# Mutating an antibody against a BamA POTRA domain

The starting design is an antibody Fv that sits against a strand and an adjoining loop of its target, a POTRA domain of the outer membrane protein assembly factor BamA from *Neisseria meningitidis* serogroup B. All structures and binding effects here are a prediction model's presumably reasonable guesses, not measurements.

Target: IYVNEIHITGNNKTRDEVVRRELRQMESAPYDTSKLQRSKERVELLGYFDNVQFDAVPLAGTPDKVDLNMSLTER

Starting design: VH: QVQLLESGGGLVQPGRSLRLSCAASGFTFSDSAMHWVRQPPGKGLEWVSGSSGSGSETVYADSVKGRFTISRDSAKNSLHLQMNSLRVEDTALYYCAKALLKQPNSLGGGFTFDIWGQGTMVTVSS VL: AIRMTQSPSSLSASVGDRVTITCRASQSIREFLNWYQQKPGKAPNLLIYAAFKLQSGVPSRFSGSGSGTDFTLTISSLQPEDFATYYCQQYLDLPATFGGGTKVEIK

The predicted pose of the binder on its target:
């Protein structure tokens, strides 16, 4: 299973690039649960968010790929 | 708050056309895939068509391909379903539904429907 | 298309009962399964997505489990407002397909 795109939402005060630079799970890369967990932990350590959640989103017609939705709740 | 309101249903004879509308509010319309799902009276749910947030991808159930056209009006935040060559088996309550997970250019996991309208009834009868 | 089969088609239960509804996919859908509740005259309401993730505002007595082809919705202690029809739906691949529904009735 490959990750296509990572979509970040809920970061109205925090710029996307601040969050993206902490990610260890990459776009256009194999889905890796340990890298995803590390990504969540690193973003939590920024101290800007009450909640950090990833959801896998399957892509129609391409069952070997997913997008990731990263949902953030800002403090 | 997120709201969806369908309109345009009615009673029509087979072979005729209807255009359904769904007014959307409370979210960034272009970020979310939108879908039509129908429910014949007393029966289960059947997916009809979907449109990506941008409108760049559209998909149809086999039963409606060539007859139905989904479209979006980003200026009005509305979703539409043009239904041509209607058949008795198209009789159903038609729901507009919003995808939970954002996919502006793709219809991937856009079939997790977190918000539904109350539906508009389409009856096709001679 | 991926076929979804729900069982039972209906059941009768009393308030306080533990209720279990099952859903089977014709091929593996991994965790990509939704559960909806629909009360008469109302639109469906999302309860659970990703097989086990509770949608915001849904009571904790609802839970989901399973992966691959076999999935379960459980209501740990049935409440009067839970009498409804429940639908599963896969979201792995288009066309989106629903189970036939399970009607939960008062005993």

Numbering is sequential along each chain, and antibody residues are marked VH or VL.

From CDR-H3, VH Leu101 rests on target Asp55, Val57 and Asn69, VH Gln103 hydrogen-bonds to target Asp67, and VH Gly109 pairs its backbone with that of target Pro58. VL Phe32 and VL Tyr91 lie against the same proline, while VL Tyr49 and VL Lys53 meet the target strand from Gln53 to Asp55.

## Step 1: VH S32Y / VL R30G

VH Ser32 has no consistent target contact, while VL Arg30 leans on target Ile1. Is this pair a good idea or a bad one?

Result: A bad idea; predicted binding drops sharply. No reliable pose emerges. Losing the arginine's contact may matter, but neither mutation is tested alone.

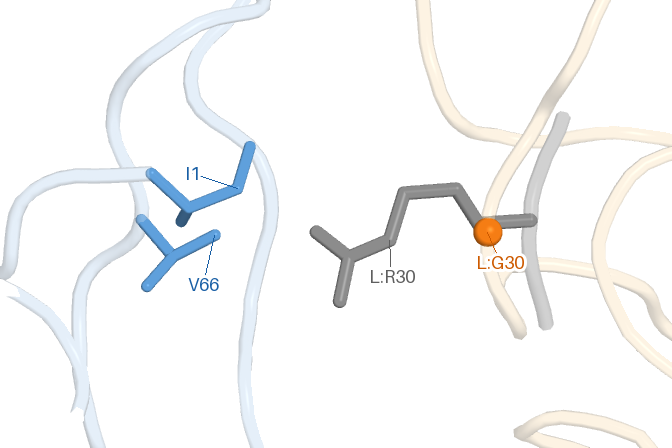
VL R30G near target Ile1 and Val66, with the old side chain gray, the new residue orange and target residues blue. Dashes in these pictures mark polar contacts in a single prediction; the discussion ignores those that don't recur across predictions.

## Step 2: VL F32Y

VL Phe32 lies against target Ala56 and Pro58. With tyrosine as the only difference, would predicted binding stay the same?

Result: No, it is predicted to fall steeply. The antibody has no convincing placement, perhaps because the added hydroxyl lacks room or a partner on this nonpolar patch.

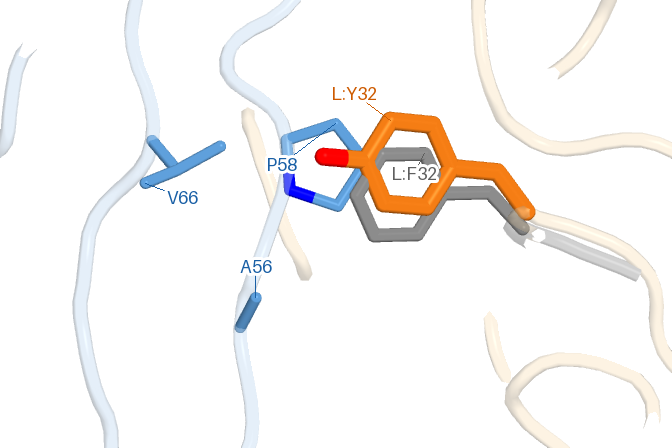
VL F32Y laid onto the earlier pose, with target Ala56, Pro58 and Val66.

## Step 3: VH S106D / VH L107N

VH Ser106 grazes target Leu59, and VH Leu107 makes no lasting contact. Do these mutations weaken or strengthen modelled binding?

Result: They weaken it greatly in the model. The pose becomes uncertain, which such sparse contacts do not explain.

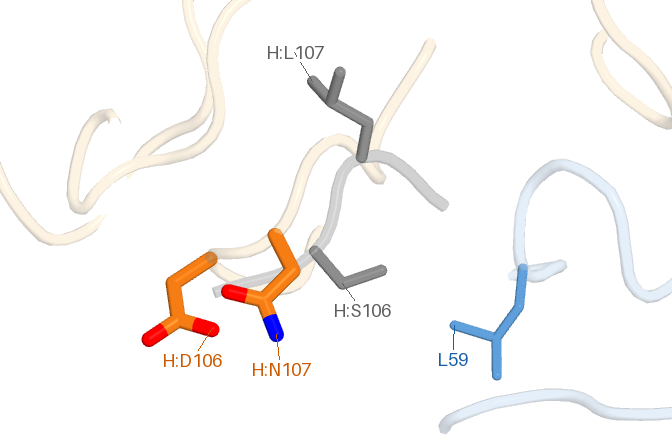
VH S106D / VH L107N laid onto the earlier pose, with target Leu59.

## Step 4: VH L101M / VH G109I

VH Leu101 covers target Asp55, Val57 and Asn69, and VH Gly109 hydrogen-bonds to the backbone of target Pro58. Would you expect replacing both to loosen the hold?

Result: Yes, the predicted hold loosens drastically. No dependable pose remains. Branched isoleucine may strain the loop, though the methionine could also contribute.

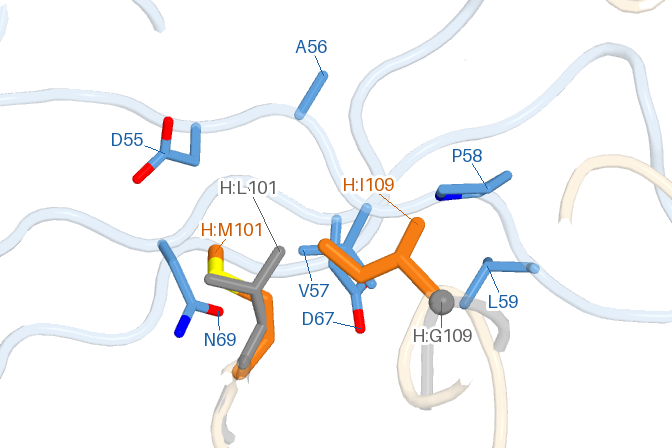
VH L101M / VH G109I laid onto the earlier pose, with target Asp55 through Leu59, Asp67 and Asn69.

## Step 5: VH G109M

Now VH Gly109, the backbone partner of target Pro58, changes alone. Is methionine an improvement or a liability?

Result: A serious liability for predicted binding. The antibody cannot be placed reliably. Glycine probably permits a close approach or backbone shape that a side chain obstructs.

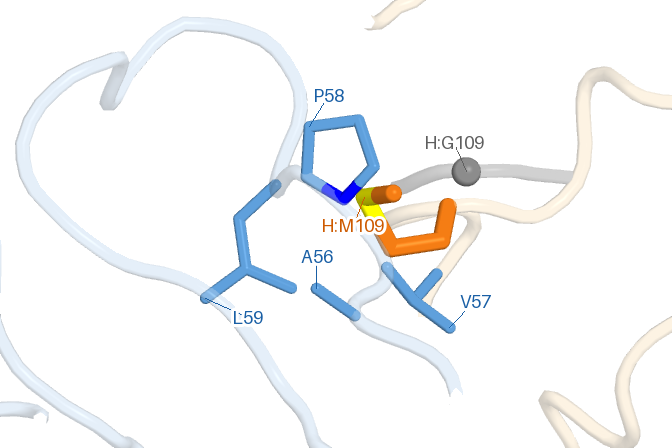
VH G109M laid onto the earlier pose, with target Ala56 through Leu59.

## Step 6: VH P104T / VL K53R

VH Pro104 has no regular contact. VL Lys53 forms a salt bridge with target Asp55 and hydrogen-bonds to the backbone of target Phe54. Good idea or bad idea to swap both?

Result: Bad idea; computed affinity plunges. No clear pose emerges. Arginine keeps the charge but may fit poorly, or losing proline may relax CDR-H3; the effects cannot be separated.

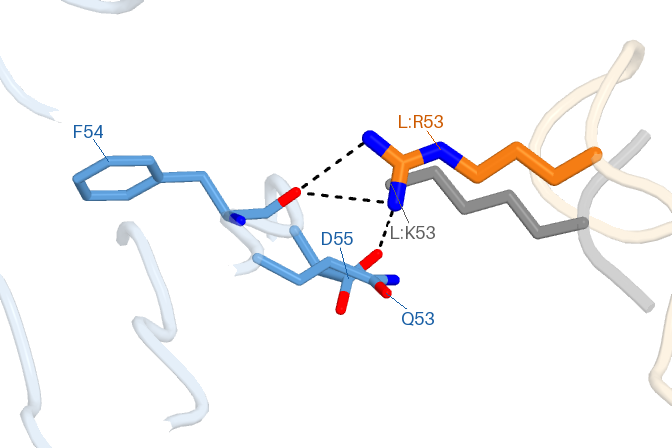
VL K53R with target Gln53, Phe54 and Asp55.

## Step 7: VL Y91L

VL Tyr91, in CDR-L3, presses against target Pro58. If only this residue became leucine, would predicted binding hold steady?

Result: No, a large decrease is predicted. The pose is no longer trustworthy. Aromatic rings stack well on proline, and leucine presumably cannot replace that flat face.

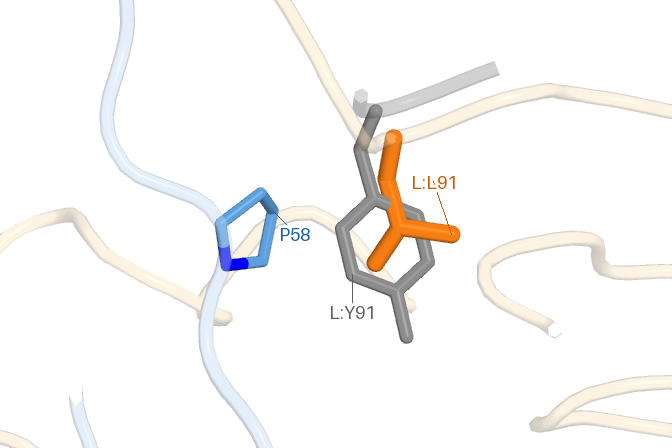
VL Y91L with target Pro58.

## Step 8: VL Y49E

The framework residue VL Tyr49 hydrogen-bonds to target Gln53 and Asp55. Does glutamate weaken or strengthen modelled binding?

Result: It weakens it severely in the model, so the starting design is still the running best. There is no settled pose, plausibly because glutamate repels target Asp55.

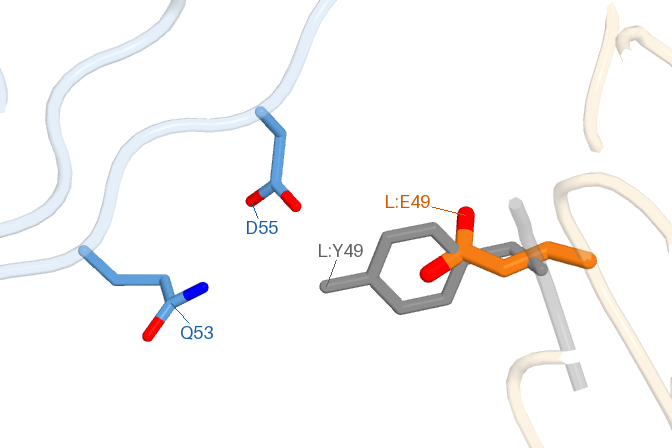
VL Y49E with target Gln53 and Asp55.

## Step 9: VH L101F

VH Leu101 spans two target strands, touching Asp55, Val57 and Asn69. Would you expect phenylalanine to loosen the hold?

Result: No, the predicted hold tightens, and this becomes the running best. The ring meets the same residues and may cover them better. VH Lys102 and VH Pro104 now reach target His7, and the lysine hydrogen-bonds to the backbone of target Ile8. Some contacts go, including the hydrogen bond from VL Tyr49 to target Asp55.

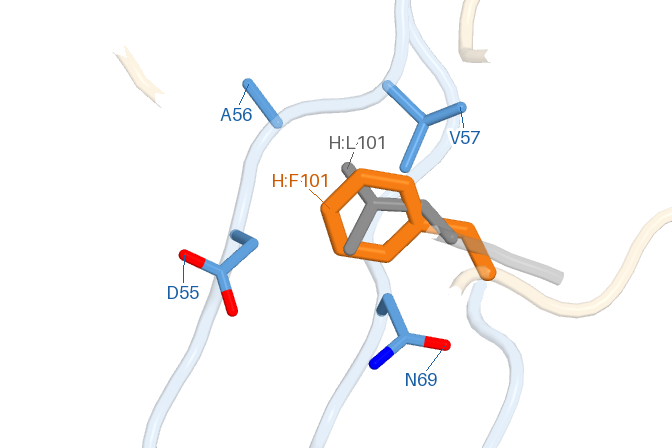
VH L101F with target Asp55, Ala56, Val57 and Asn69.

## Step 10: VL R30Y

VL Arg30 now only brushes target Ile1 and Pro63. Is tyrosine an improvement or a liability?

Result: A liability; predicted binding falls. Tyrosine settles on target Ile1, but VH Phe101 loses target Asn69, and VH Lys102 loses target His7 and Ile8. The local gain seems to shift CDR-H3 out of position.

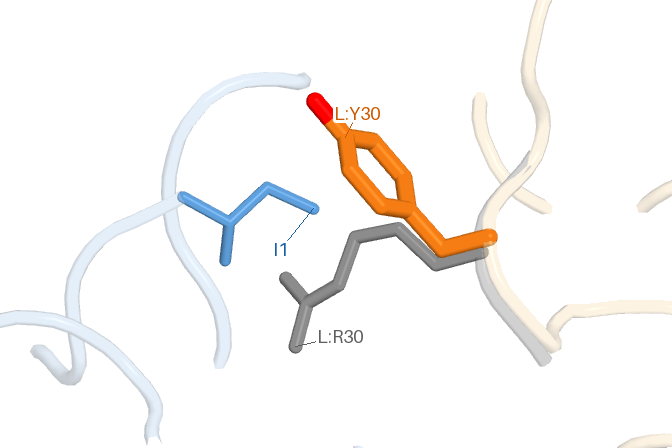
VL R30Y with target Ile1, the old binder laid onto the new pose.

## Step 11: VH K102P

VH Lys102 lies along target His7 and Thr9 and hydrogen-bonds to the backbone of target Ile8. Is proline a good idea?

Result: A bad one; expected binding drops a long way. Only the contact with target Thr9 survives. Proline lacks lysine's reach and cannot donate a hydrogen bond, which likely costs it here.

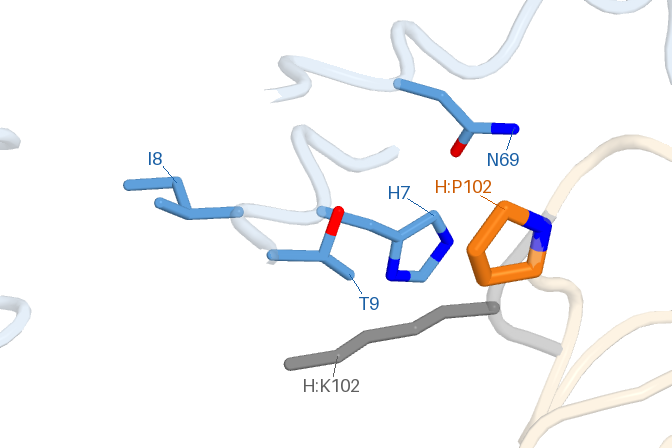
VH K102P with target His7, Ile8, Thr9 and Asn69.

## Step 12: VH P104N / VL Y49R

VH Pro104 touches target His7, while VL Tyr49 hydrogen-bonds to target Gln53 and rests on Asp55. With just these two changes, would predicted binding stay the same?

Result: No, it is predicted to increase, and both join the running best. VL Arg49 keeps the tyrosine's contacts and adds a salt bridge to target Asp55. VH Asn104 finds no stable partner here, and VH Lys102 lets go of target His7 and Ile8. Charge pairing would fit the opposite result with glutamate, but neither mutation is isolated.

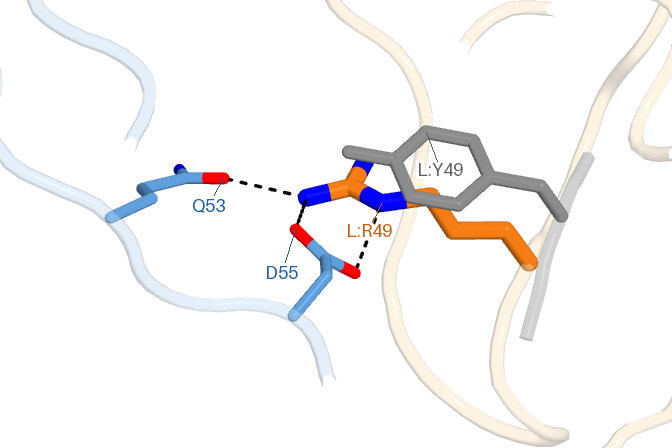
VL Y49R with target Gln53 and Asp55.

## Step 13: VH G110L

VH Gly110 skims target Val57 and Pro58. Does leucine weaken or strengthen modelled binding?

Result: It strengthens it in the model and is carried forward. Leucine itself only grazes target Val57, but VH Gln103 gains contact with target Leu59 and hydrogen bonds to target Asp67 and the Pro58 backbone. VL Arg49 loses its bond to target Gln53. The benefit looks indirect, perhaps through the loop's shape.

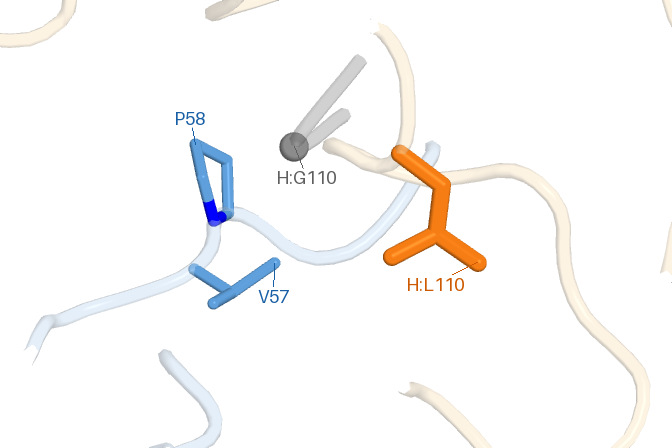
VH G110L with target Val57 and Pro58.

## Step 14: VL L92I

VL Leu92 now sits against target Pro58. Would you expect its isomer to loosen the hold?

Result: Yes, the computed hold loosens. Isoleucine hardly reaches the proline, and VH Gln103 loses contacts with target Pro58, Leu59 and Asp67. Branching nearer the backbone probably spoils the fit.

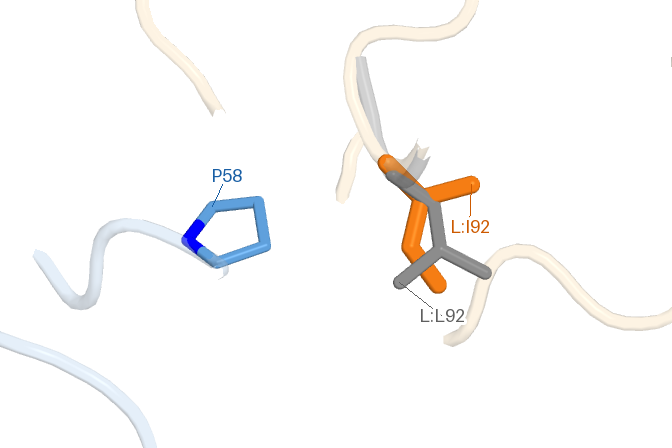
VL L92I with target Pro58.

## Step 15: VH G108D

VH Gly108 lightly touches target Pro58 and Ala60. Is aspartate an improvement or a liability?

Result: A liability; predicted affinity declines. Aspartate meets target Leu59 and Ala60, hydrogen-bonding to the latter's backbone, and contacts form elsewhere too. However, VH Gln103 loses what it gained in step 13, which may outweigh them.

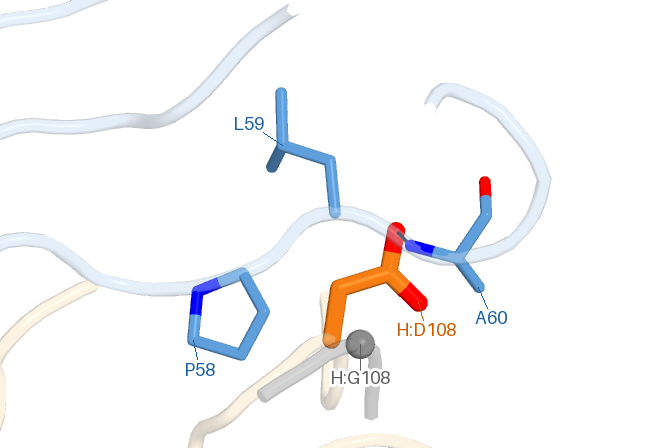
VH G108D with target Pro58, Leu59 and Ala60.

## Step 16: VH G109D

VH Gly109 still pairs with the backbone of target Pro58. Aspartate here: good idea or bad idea?

Result: Bad idea; predicted binding falls heavily. As with methionine, no credible pose appears, suggesting that the trouble is having a side chain at all.

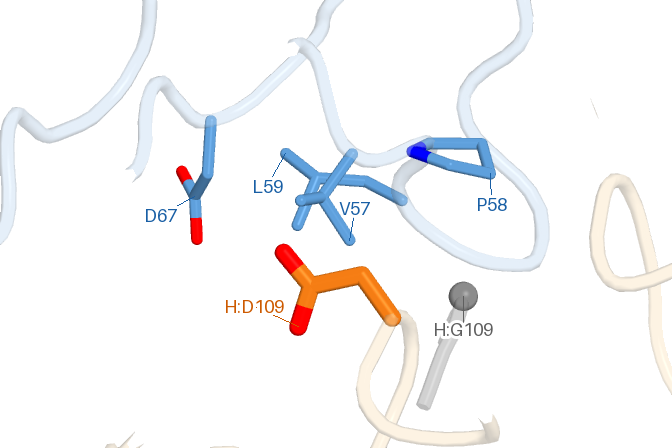
VH G109D with target Val57, Pro58, Leu59 and Asp67.

## Step 17: VL K53T

VL Lys53 engages target Asp55 and the Phe54 backbone. If threonine were the only difference from the running best, would predicted binding be unchanged?

Result: No, it is predicted to be much weaker. Threonine makes no lasting contact, probably being too short and lacking the charge. VH Gln103 and VL Leu92 also lose contacts with target Pro58.

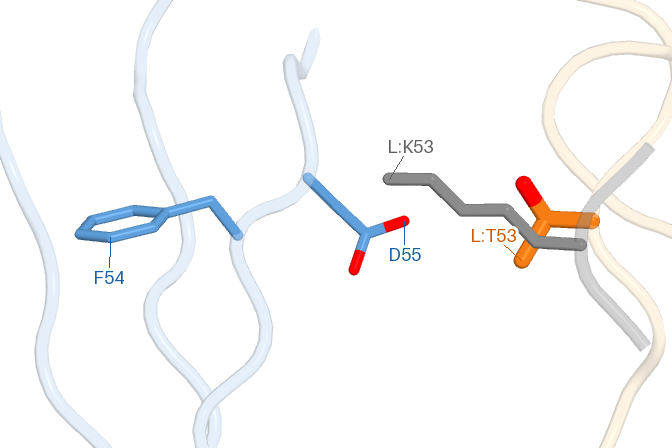
VL K53T with target Phe54 and Asp55.

## The final design

The overall best is the step 13 design, VH L101F / VH P104N / VH G110L / VL Y49R. It is predicted to bind far better than the start, with moderate confidence in the interface.

Final design: VH: QVQLLESGGGLVQPGRSLRLSCAASGFTFSDSAMHWVRQPPGKGLEWVSGSSGSGSETVYADSVKGRFTISRDSAKNSLHLQMNSLRVEDTALYYCAKALFKQNNSLGGLFTFDIWGQGTMVTVSS VL: AIRMTQSPSSLSASVGDRVTITCRASQSIREFLNWYQQKPGKAPNLLIRAAFKLQSGVPSRFSGSGSGTDFTLTISSLQPEDFATYYCQQYLDLPATFGGGTKVEIK

In its final model, VH Asn104 does find partners, hydrogen-bonding to target Glu5 and touching His7, and the VH Lys102 backbone bonds to target Asn69.

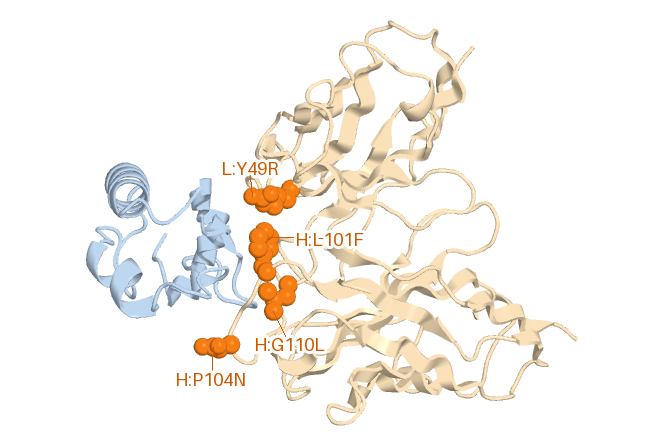
The final complex, with the target pale blue, the binder pale orange and the changed side chains as orange spheres.

## What this target wants

Around target Pro58, the predictions favor nonpolar packing from VL Phe32, VL Tyr91 and VL Leu92, plus a backbone hydrogen bond from VH Gly109. At target Asp55 they favor long, positive side chains: VL Lys53 and probably VL Arg49. Along CDR-H3 they prefer an aromatic VH Phe101 across the strands, lysine over proline at VH 102, and VH Gln103 hydrogen-bonding to the target, apparently helped by VH Leu110.

They argue against a side chain at VH 109, a negative charge at VL 49 and a short, neutral residue at VL 53. Even conservative swaps beside target Pro58 fare poorly, as do new contacts at VL 30 or VH 108 that come at the expense of existing CDR-H3 contacts.